The target is the regulatory protein RecX from Vibrionaceae.

Target sequence: MGLLARRDHSELELRQKLAQKQYPSEDIDTAIEHCFYHGWIDDKRFAESMLRQGVLKGHGWQRICFDAKRKGISTPLLETAQENQQHDWYALAKELAVRRFGDYDGVLPEADFKQRSKWMRYLQSRGFNFDQINYALSSSD

Starting binder sequence: MEEEIIKALEEFIEKHFPPDEKNIYYPFFKAMLEFLEEEYKNNPDMIPFAMENLKDNGEEVLESLSDEEVKKDLKKIIEKLQ

A model of the two together, with the target as the first chain:
């Protein structure tokens, strides 16, 4: 099948592409079964790839999980990939904050909540959680 | 539905987190509100992500909050995010 020649695919991606070509669902099931038998699709390998690419894009866990679910990759499968790859989300959030906002002494005046809120909004959009964002914006001890 | 959540979060912040220099939660909830408002207006494809983000971060913050009235009101917002 030409759809498999370009890169790893999730089962869901392949089903969607075959449906777009208007194949009957039973023929799609047969083709998917054949691909699994021959090892041509592998959701575990696809999850590993999505995790690596998400980290390289500066995404946090929440964003990577969201993107992966849209491609048919469950959060438990992505958790297995994380156990293998061992990314430090706190360090990644800190590195991104330093790269984006500059290296700061880690103490903002509390009266400057507007600036802190803008920085937190950016890190939230990248998919980092409350604890990771607070760590990223805290002083370097 | 999204407008209702935005309004509820606004009212929640005004009720419980006046802007003062000693409250670490105000800038965070303000950032959550502004993130949701931005995506609602400018990036509708990312609204589901913004809603998931609010739910997950809200649940995390519930564990650190001690004020029962604050926790009750935040739980109501999270429950709307079904």
């Amino acid at each position: 099948m030409g759809l498999l020649a370009r890169r790893d695919h999730s089962e869901l991606e392949l089903r969607q592409k075959l449906a777009q070509k208007q194949y009957p669902s039973e023929d799609i099931d047969t083709a998917i079964e054949h691909c699994f038998y021959h090892g041509w699709i592998d959701d575990k390998r696809f999850a590993e790839s999505m995790l690596r690419q998400g980290v390289l894009k500066g995404h946090g866990w929440q964003r990577i999980c969201f993107d992966a679910k849209r491609k048919g990759i469950s959060t438990p499968l992505l958790e297995t990939a994380q156990e293998n790859q061992q990314h430090d989300w706190y360090a990644l959030a800190k590195e991104l904050a330093v790269r984006r906002f500059g290296d700061y002494d880690g103490v903002l005046p509390e009266a400057d909540f507007k600036q802190r809120s803008k920085w937190m909004r950016y890190l939230q959009s990248r998919g980092f959680n409350f604890d990771q964002i607070n760590y990223a914006l805290s002083s370097s001890d | 539905m999204e407008e209702e959540i935005i309004k509820a979060l606004e009212e929640f912040i005004e009720k419980h987190f006046p802007p003062d220099e000693k409250n670490i939660y105000y800038p965070f909830f303000k950032a959550m509100l502004e993130f949701l408002e931005e995506e609602y207006k400018n990036n509708p494809d990312m609204i589901p992500f913004a809603m998931e983000n609010l739910k997950d971060n809200g649940e995390e913050v519930l564990e650190s909050l001690s004020d029962e009235e604050v926790k009750k009101d935040l739980k109501k917002i999270i429950e709307k995010l079904q």

Binding has not been measured; every structure and outcome here is a computed prediction.

## Candidate 1

Problem: Is the predicted effect of Lys30Ile on affinity enhancing, neutral or detrimental?

Solution: Neutral. In the binder's second helix, Lys30 only grazes target Ser117, while isoleucine rests against it. The closer contact brings no clear benefit, so the starting design remains the template, the best design so far and the basis for further changes.

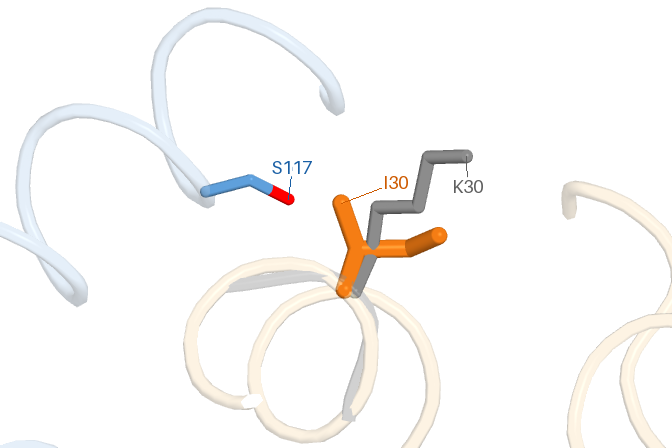
Lys30Ile beside target Ser117, with the old side chain gray, the new one orange and target residues blue. Here and below, any dashes link polar atoms that lie close in one sampled model; the description keeps to bonds found in a majority of the models.

## Candidate 2

Problem: Does Glu34Phe give better predicted affinity than the template has?

Solution: No, poorer. Glu34, in the binder's second helix, forms a salt bridge with target Arg121. Phenylalanine lies against target Ser117 and Arg121, but this packing apparently cannot replace the charge pairing.

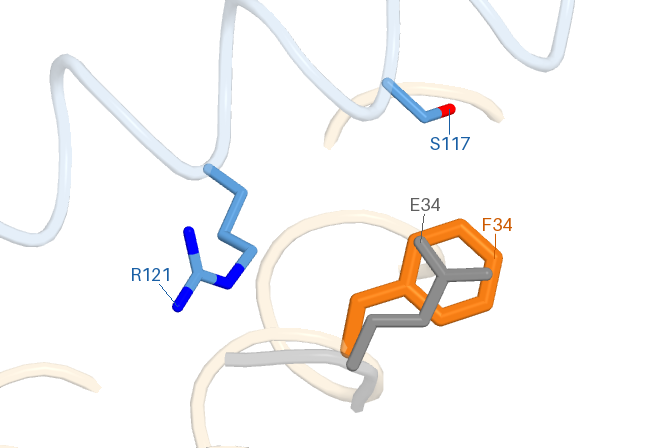
Glu34Phe with target Ser117 and Arg121.

## Candidate 3

Problem: If we make Glu21Phe, Tyr26Val, Phe28Met and Asp56Glu, do we lose predicted affinity?

Solution: Yes, it falls sharply. In the template's second helix, Tyr26 meets target Phe113, and Phe28 meets target Met120 and Phe130. Removing both rings may be costly, but this candidate cannot be placed reliably on the target, so the cause is uncertain.

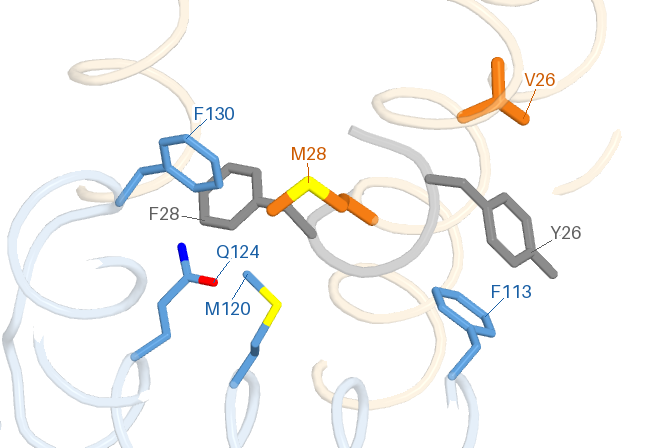
Phe28Met and Tyr26Val with target Phe113, Met120 and Phe130.

## Candidate 4

Problem: Are Glu21Gln, Phe28Glu and Asp45Ser together enhancing, neutral or detrimental for modelled affinity?

Solution: Detrimental. Binder Glu28 still touches target Met120 and Phe130 and adds a hydrogen bond to Asn134. However, the binder shifts, and its Tyr25 leaves target Phe130. A charge on this hydrophobic patch is a plausible cause, though the changes are not separated.

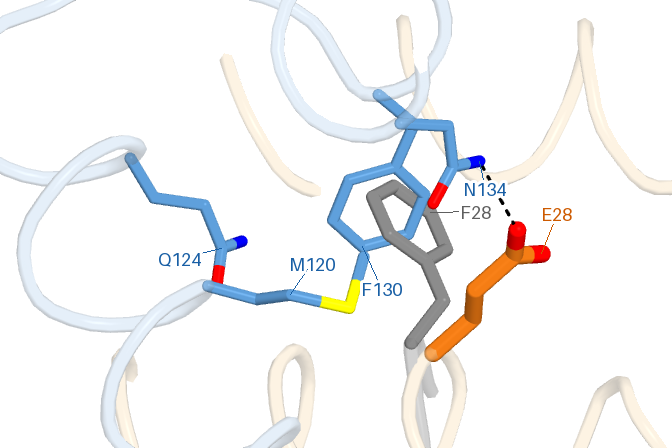
Phe28Glu with target Met120, Phe130 and Asn134.

## Candidate 5

Problem: Do Lys30Arg, Met46Ile and Phe49Tyr improve on the template's predicted affinity?

Solution: No, it is far poorer. In the template's third helix, Met46 and Phe49 cover target Arg63 and Phe66. A branched isoleucine or an added hydroxyl might fit badly there, but no dependable bound structure emerges to show which change matters.

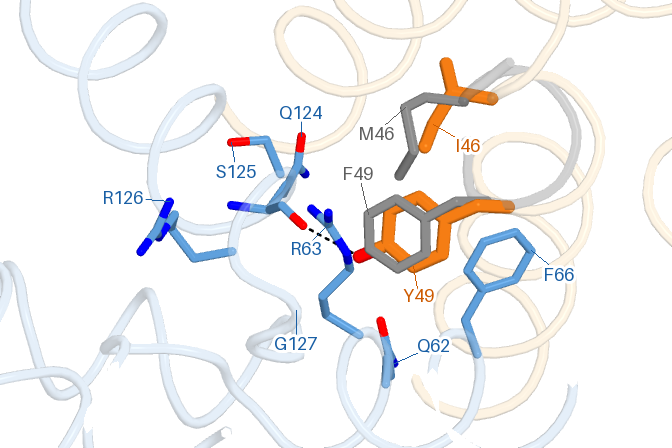
Phe49Tyr and Met46Ile with target Gln62, Arg63, Phe66 and Ser125.

## Candidate 6

Problem: If we make Ser64Lys, do we lose predicted affinity?

Solution: No, we gain a great deal. Ser64, in the binder's third helix, has no lasting target contact. The longer lysine lies against target Phe130 and forms a salt bridge with Asp131. Its hydrocarbon stem and positive tip probably suit this pairing of a ring and an acid. This candidate becomes the template.

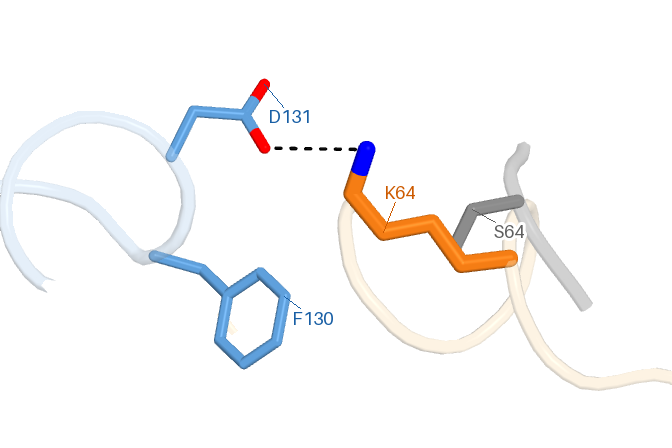
Ser64Lys with target Phe130 and Asp131.

## Candidate 7

Problem: Is the combined effect of Pro27Val, Phe35Leu, Asp45Gly and Asn53Val on computed affinity enhancing, neutral or detrimental?

Solution: Neutral. Binder Val27 keeps target Phe113 but trades Arg116 and Ser117 for Met120, while binder Leu35 adds contact with target Gln124. Binder position 53 loses its hydrogen bonds to target Gln62 and Gln124. Gains and losses may cancel, and the template stays.

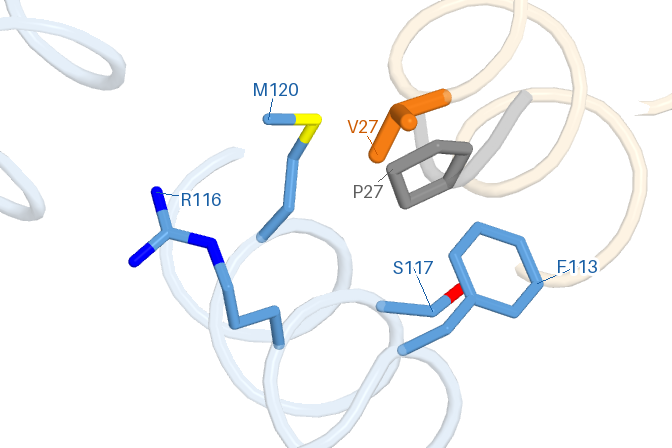
Pro27Val with target Phe113, Arg116, Ser117 and Met120.

## Candidate 8

Problem: Do Tyr25Phe, Ala31Ser, Phe35Tyr and Glu60Asn give better predicted affinity than the template has?

Solution: No, poorer. Serine at binder position 31 gains a hydrogen bond to target Gln124 but gives up alanine's packing against Met120 and Arg121. Binder Asn60 bonds to target Asp131 but no longer rests on Asn129 and Phe130. Lost packing may explain the decline, though no single change is isolated.

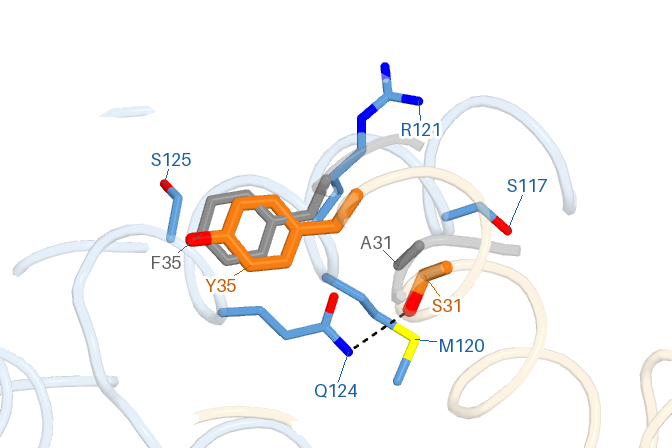
Ala31Ser and Phe35Tyr with target Ser117, Met120, Arg121, Gln124 and Ser125.

## Candidate 9

Problem: If we make Lys22Gly, Lys30Gln and Phe35Tyr, does modelled affinity drop?

Solution: Yes, it falls. Lys22, in a binder loop, leans on target Phe113, which glycine hardly reaches. Binder Tyr35 adds contact with target Gln124, but binder Asn53 loses its hydrogen bond to target Gln62. Either loss, or a more flexible loop, could contribute.

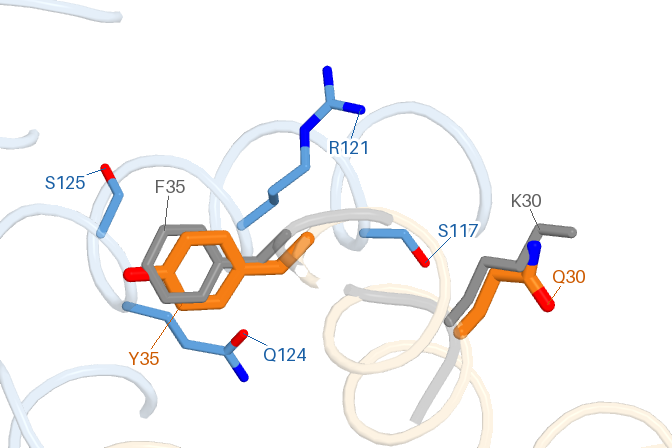
Phe35Tyr and Lys30Gln with target Ser117, Arg121, Gln124 and Ser125.

## Candidate 10

Problem: Is Met32Phe enhancing, neutral or detrimental for predicted affinity?

Solution: Strongly detrimental. Met32, in the binder's second helix, only brushes target Gln124. Phenylalanine settles against that residue, while binder Glu60 loses a hydrogen bond to the backbone of target Phe130. These modest differences do not explain so large a drop.

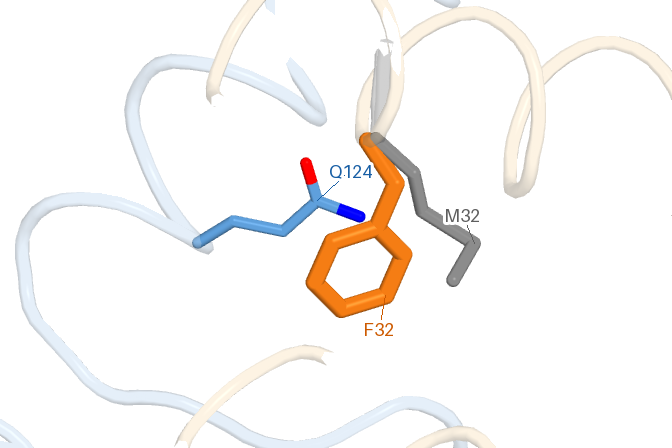
Met32Phe with target Gln124.

## Candidate 11

Problem: Do Asn23Asp, Phe28Tyr and Lys64Ser raise predicted affinity above the template's?

Solution: No, it is far poorer. Restoring serine at binder position 64 removes the lysine that pairs with target Asp131, probably undoing its benefit. The binder also gains a loop charge near target Phe113 and a hydroxyl on the ring facing target Met120 and Phe130. Without a trustworthy model of the complex, their roles remain unclear.

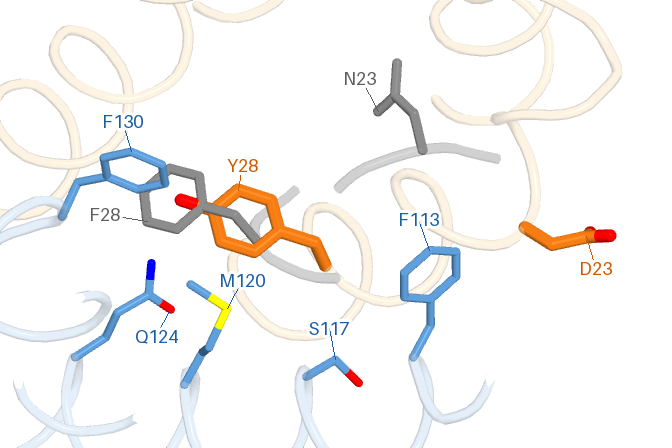
Phe28Tyr and Asn23Asp, overlaid on the template's pose, with target Phe113, Met120 and Phe130.

## Candidate 12

Problem: If we make Asn53Tyr, do we lose computed affinity?

Solution: No, it is about the same. Asn53, in the binder's third helix, hydrogen bonds to target Gln62 and the Gln124 backbone. Tyrosine instead spreads over target Gln62, Gln124, Gly127 and Phe128, bonding to the Phe128 backbone. Binder Lys22 and Pro27 lose contacts elsewhere, so the exchange seems even. The template is retained.

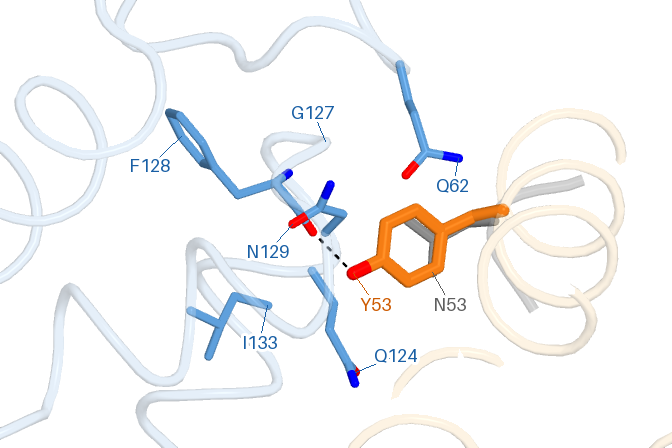
Asn53Tyr with target Gln62, Gln124, Gly127 and Phe128.

## Candidate 13

Problem: Is the predicted effect of Asn57Arg on affinity enhancing, neutral or detrimental?

Solution: Detrimental. Arginine in the binder's third helix keeps the hydrogen bond to target Gln62 and reaches Asn129. Nearby, binder Glu60 loses its bond to the backbone of target Asp131, although their like charges also separate. The longer side chain may disturb its neighbours, but the contacts give no clear explanation.

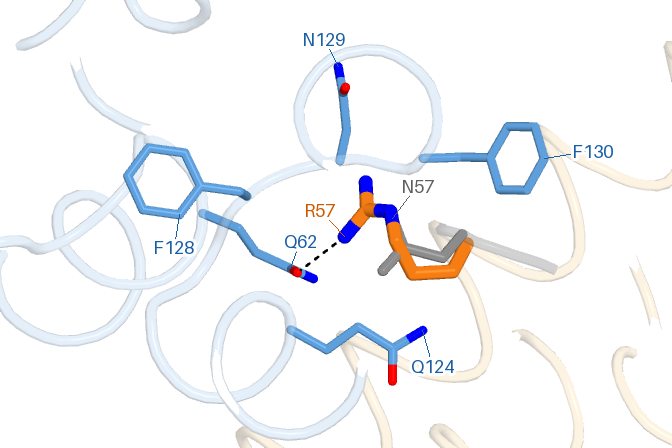
Asn57Arg with target Gln62 and Asn129.

## Candidate 14

Problem: Do Asn57Thr, Glu60Gln and Lys64Arg give better modelled affinity than the template has?

Solution: No, poorer. Binder Thr57 touches target Phe130 but drops the hydrogen bond to Gln62. Binder Gln60 removes a negative charge beside target Asp131 yet loses the bond to its backbone, while binder Arg64 preserves lysine's contacts. The missing hydrogen bonds may outweigh the reduced repulsion.

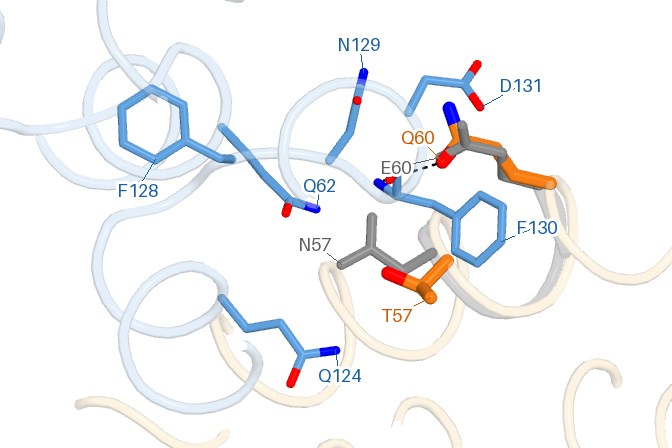
Glu60Gln and Asn57Thr with target Gln62, Asn129, Phe130 and Asp131.

## Candidate 15

Problem: If we make Ile47Leu, Asp56Leu and Glu60Ile, do we lose predicted affinity?

Solution: No, we gain it. All three sit in the binder's third helix, where Leu47 makes no lasting target contact. Leu56 presses against target Gln62, which aspartate scarcely reaches. Binder Ile60 gives up hydrogen bonds to the target backbone but still covers target Asn129 and Phe130, with no like charge beside Asp131.

Asparagine and glutamine also remove that charge in poorer candidates, so nonpolar packing may be what helps, though no change can be credited alone. All three enter the template.

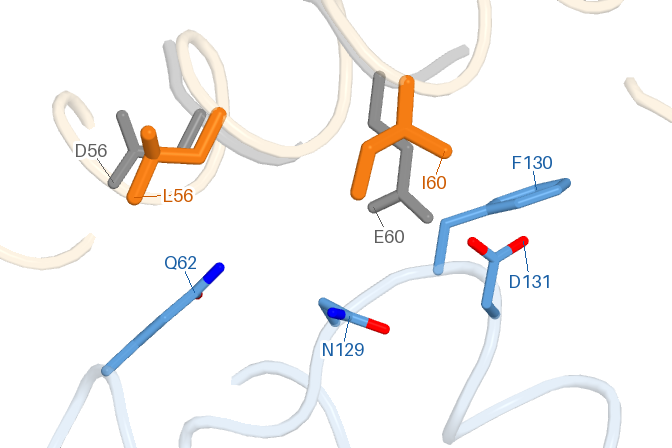
Glu60Ile and Asp56Leu with target Gln62, Asn129, Phe130 and Asp131.

## Candidate 16

Problem: Is Ala31Tyr enhancing, neutral or detrimental for computed affinity?

Solution: Detrimental. Ala31, in the binder's second helix, nestles against target Ser117, Met120 and Arg121. Tyrosine loses the Arg121 contact and a backbone hydrogen bond to Ser117, and binder Pro27 parts from target Phe113 and Ser117. The ring is probably too bulky for this close approach.

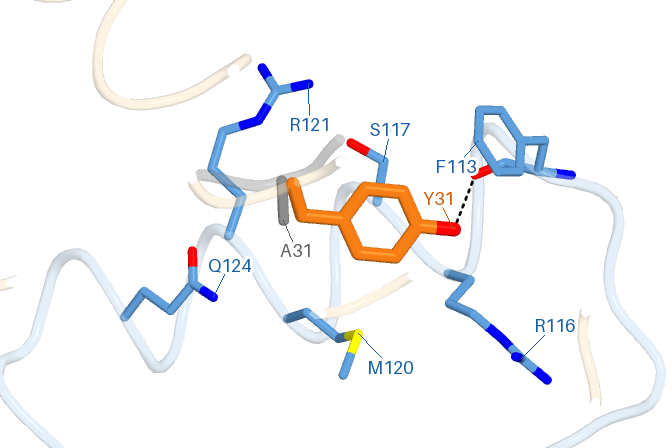
Ala31Tyr with target Phe113, Ser117, Met120 and Arg121.

## Candidate 17

Problem: Do Met32Phe, Phe35Tyr, Met51Phe and Asn53Ser give better predicted affinity than the template has?

Solution: Yes, better. Binder Phe32 adds packing against target Gln124, and binder Tyr35 adds contact with target Arg121. Binder Ser53 keeps the hydrogen bond to target Gln62 but releases the Gln124 backbone, while binder Phe51 has no persistent target contact. All four changes are carried forward.

Met32Phe alone is strongly detrimental on an earlier template, and Phe35Tyr appears in two poorer candidates, so context seems to matter. The smaller Ser53 might make room around target Gln124, but no candidate tests this separately.

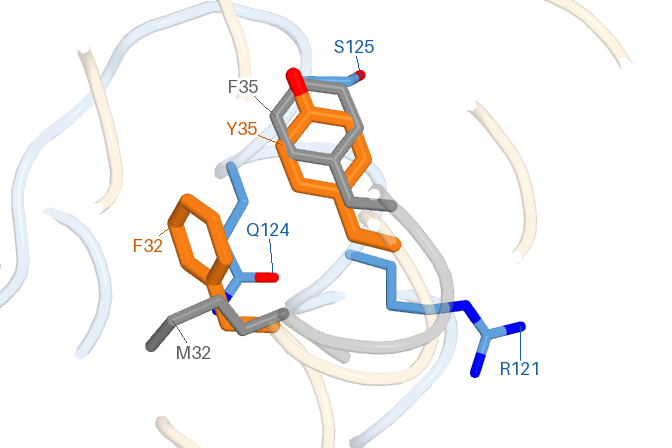
Phe35Tyr and Met32Phe with target Arg121, Gln124 and Ser125.

## What the predictions favor

Candidate 17 is the best design overall, with far better predicted affinity than the start. It carries Met32Phe, Phe35Tyr, Ile47Leu, Met51Phe, Asn53Ser, Asp56Leu, Glu60Ile and Ser64Lys.

Final binder sequence: MEEEIIKALEEFIEKHFPPDEKNIYYPFFKAFLEYLEEEYKNNPDMLPFAFESLKLNGEIVLEKLSDEEVKKDLKKIIEKLQ

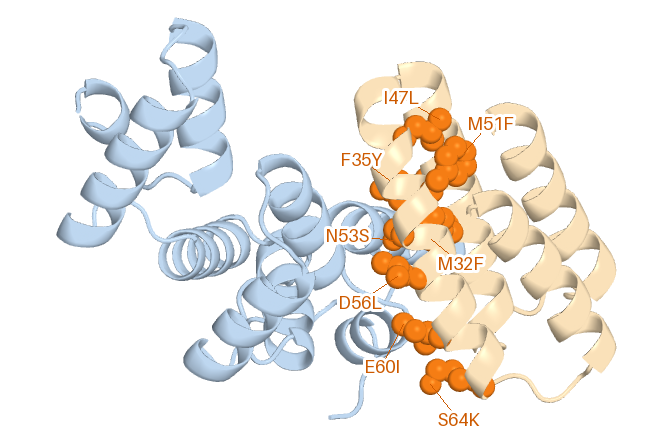
The final complex, with the target pale blue, the binder pale orange and side chains that differ from the start as orange spheres.

Two binder helices carry the modelled interface. In the second helix, the predictions favor aromatic rings at positions 25, 26 and 28 against the target's Phe113, Met120 and Phe130. They also favor a small alanine at binder position 31 and a glutamate at 34 to pair with target Arg121.

In the binder's third helix, the clearest gain is lysine at 64, reaching target Phe130 and Asp131. The predictions also favor nonpolar side chains at binder positions 46 and 49 by target Arg63 and Phe66, and at binder positions 56 and 60 by target Gln62 and Phe130, though that evidence comes from combined changes. Binder Asn57 supplies hydrogen bonds, while position 53 accepts varied side chains.

The predictions argue against tyrosine at binder position 31, phenylalanine at 34, arginine at 57 and, less certainly, a negative charge at 28. Binder Phe32 and Tyr35 are favored only within the final combination, so neither should be assumed to help alone.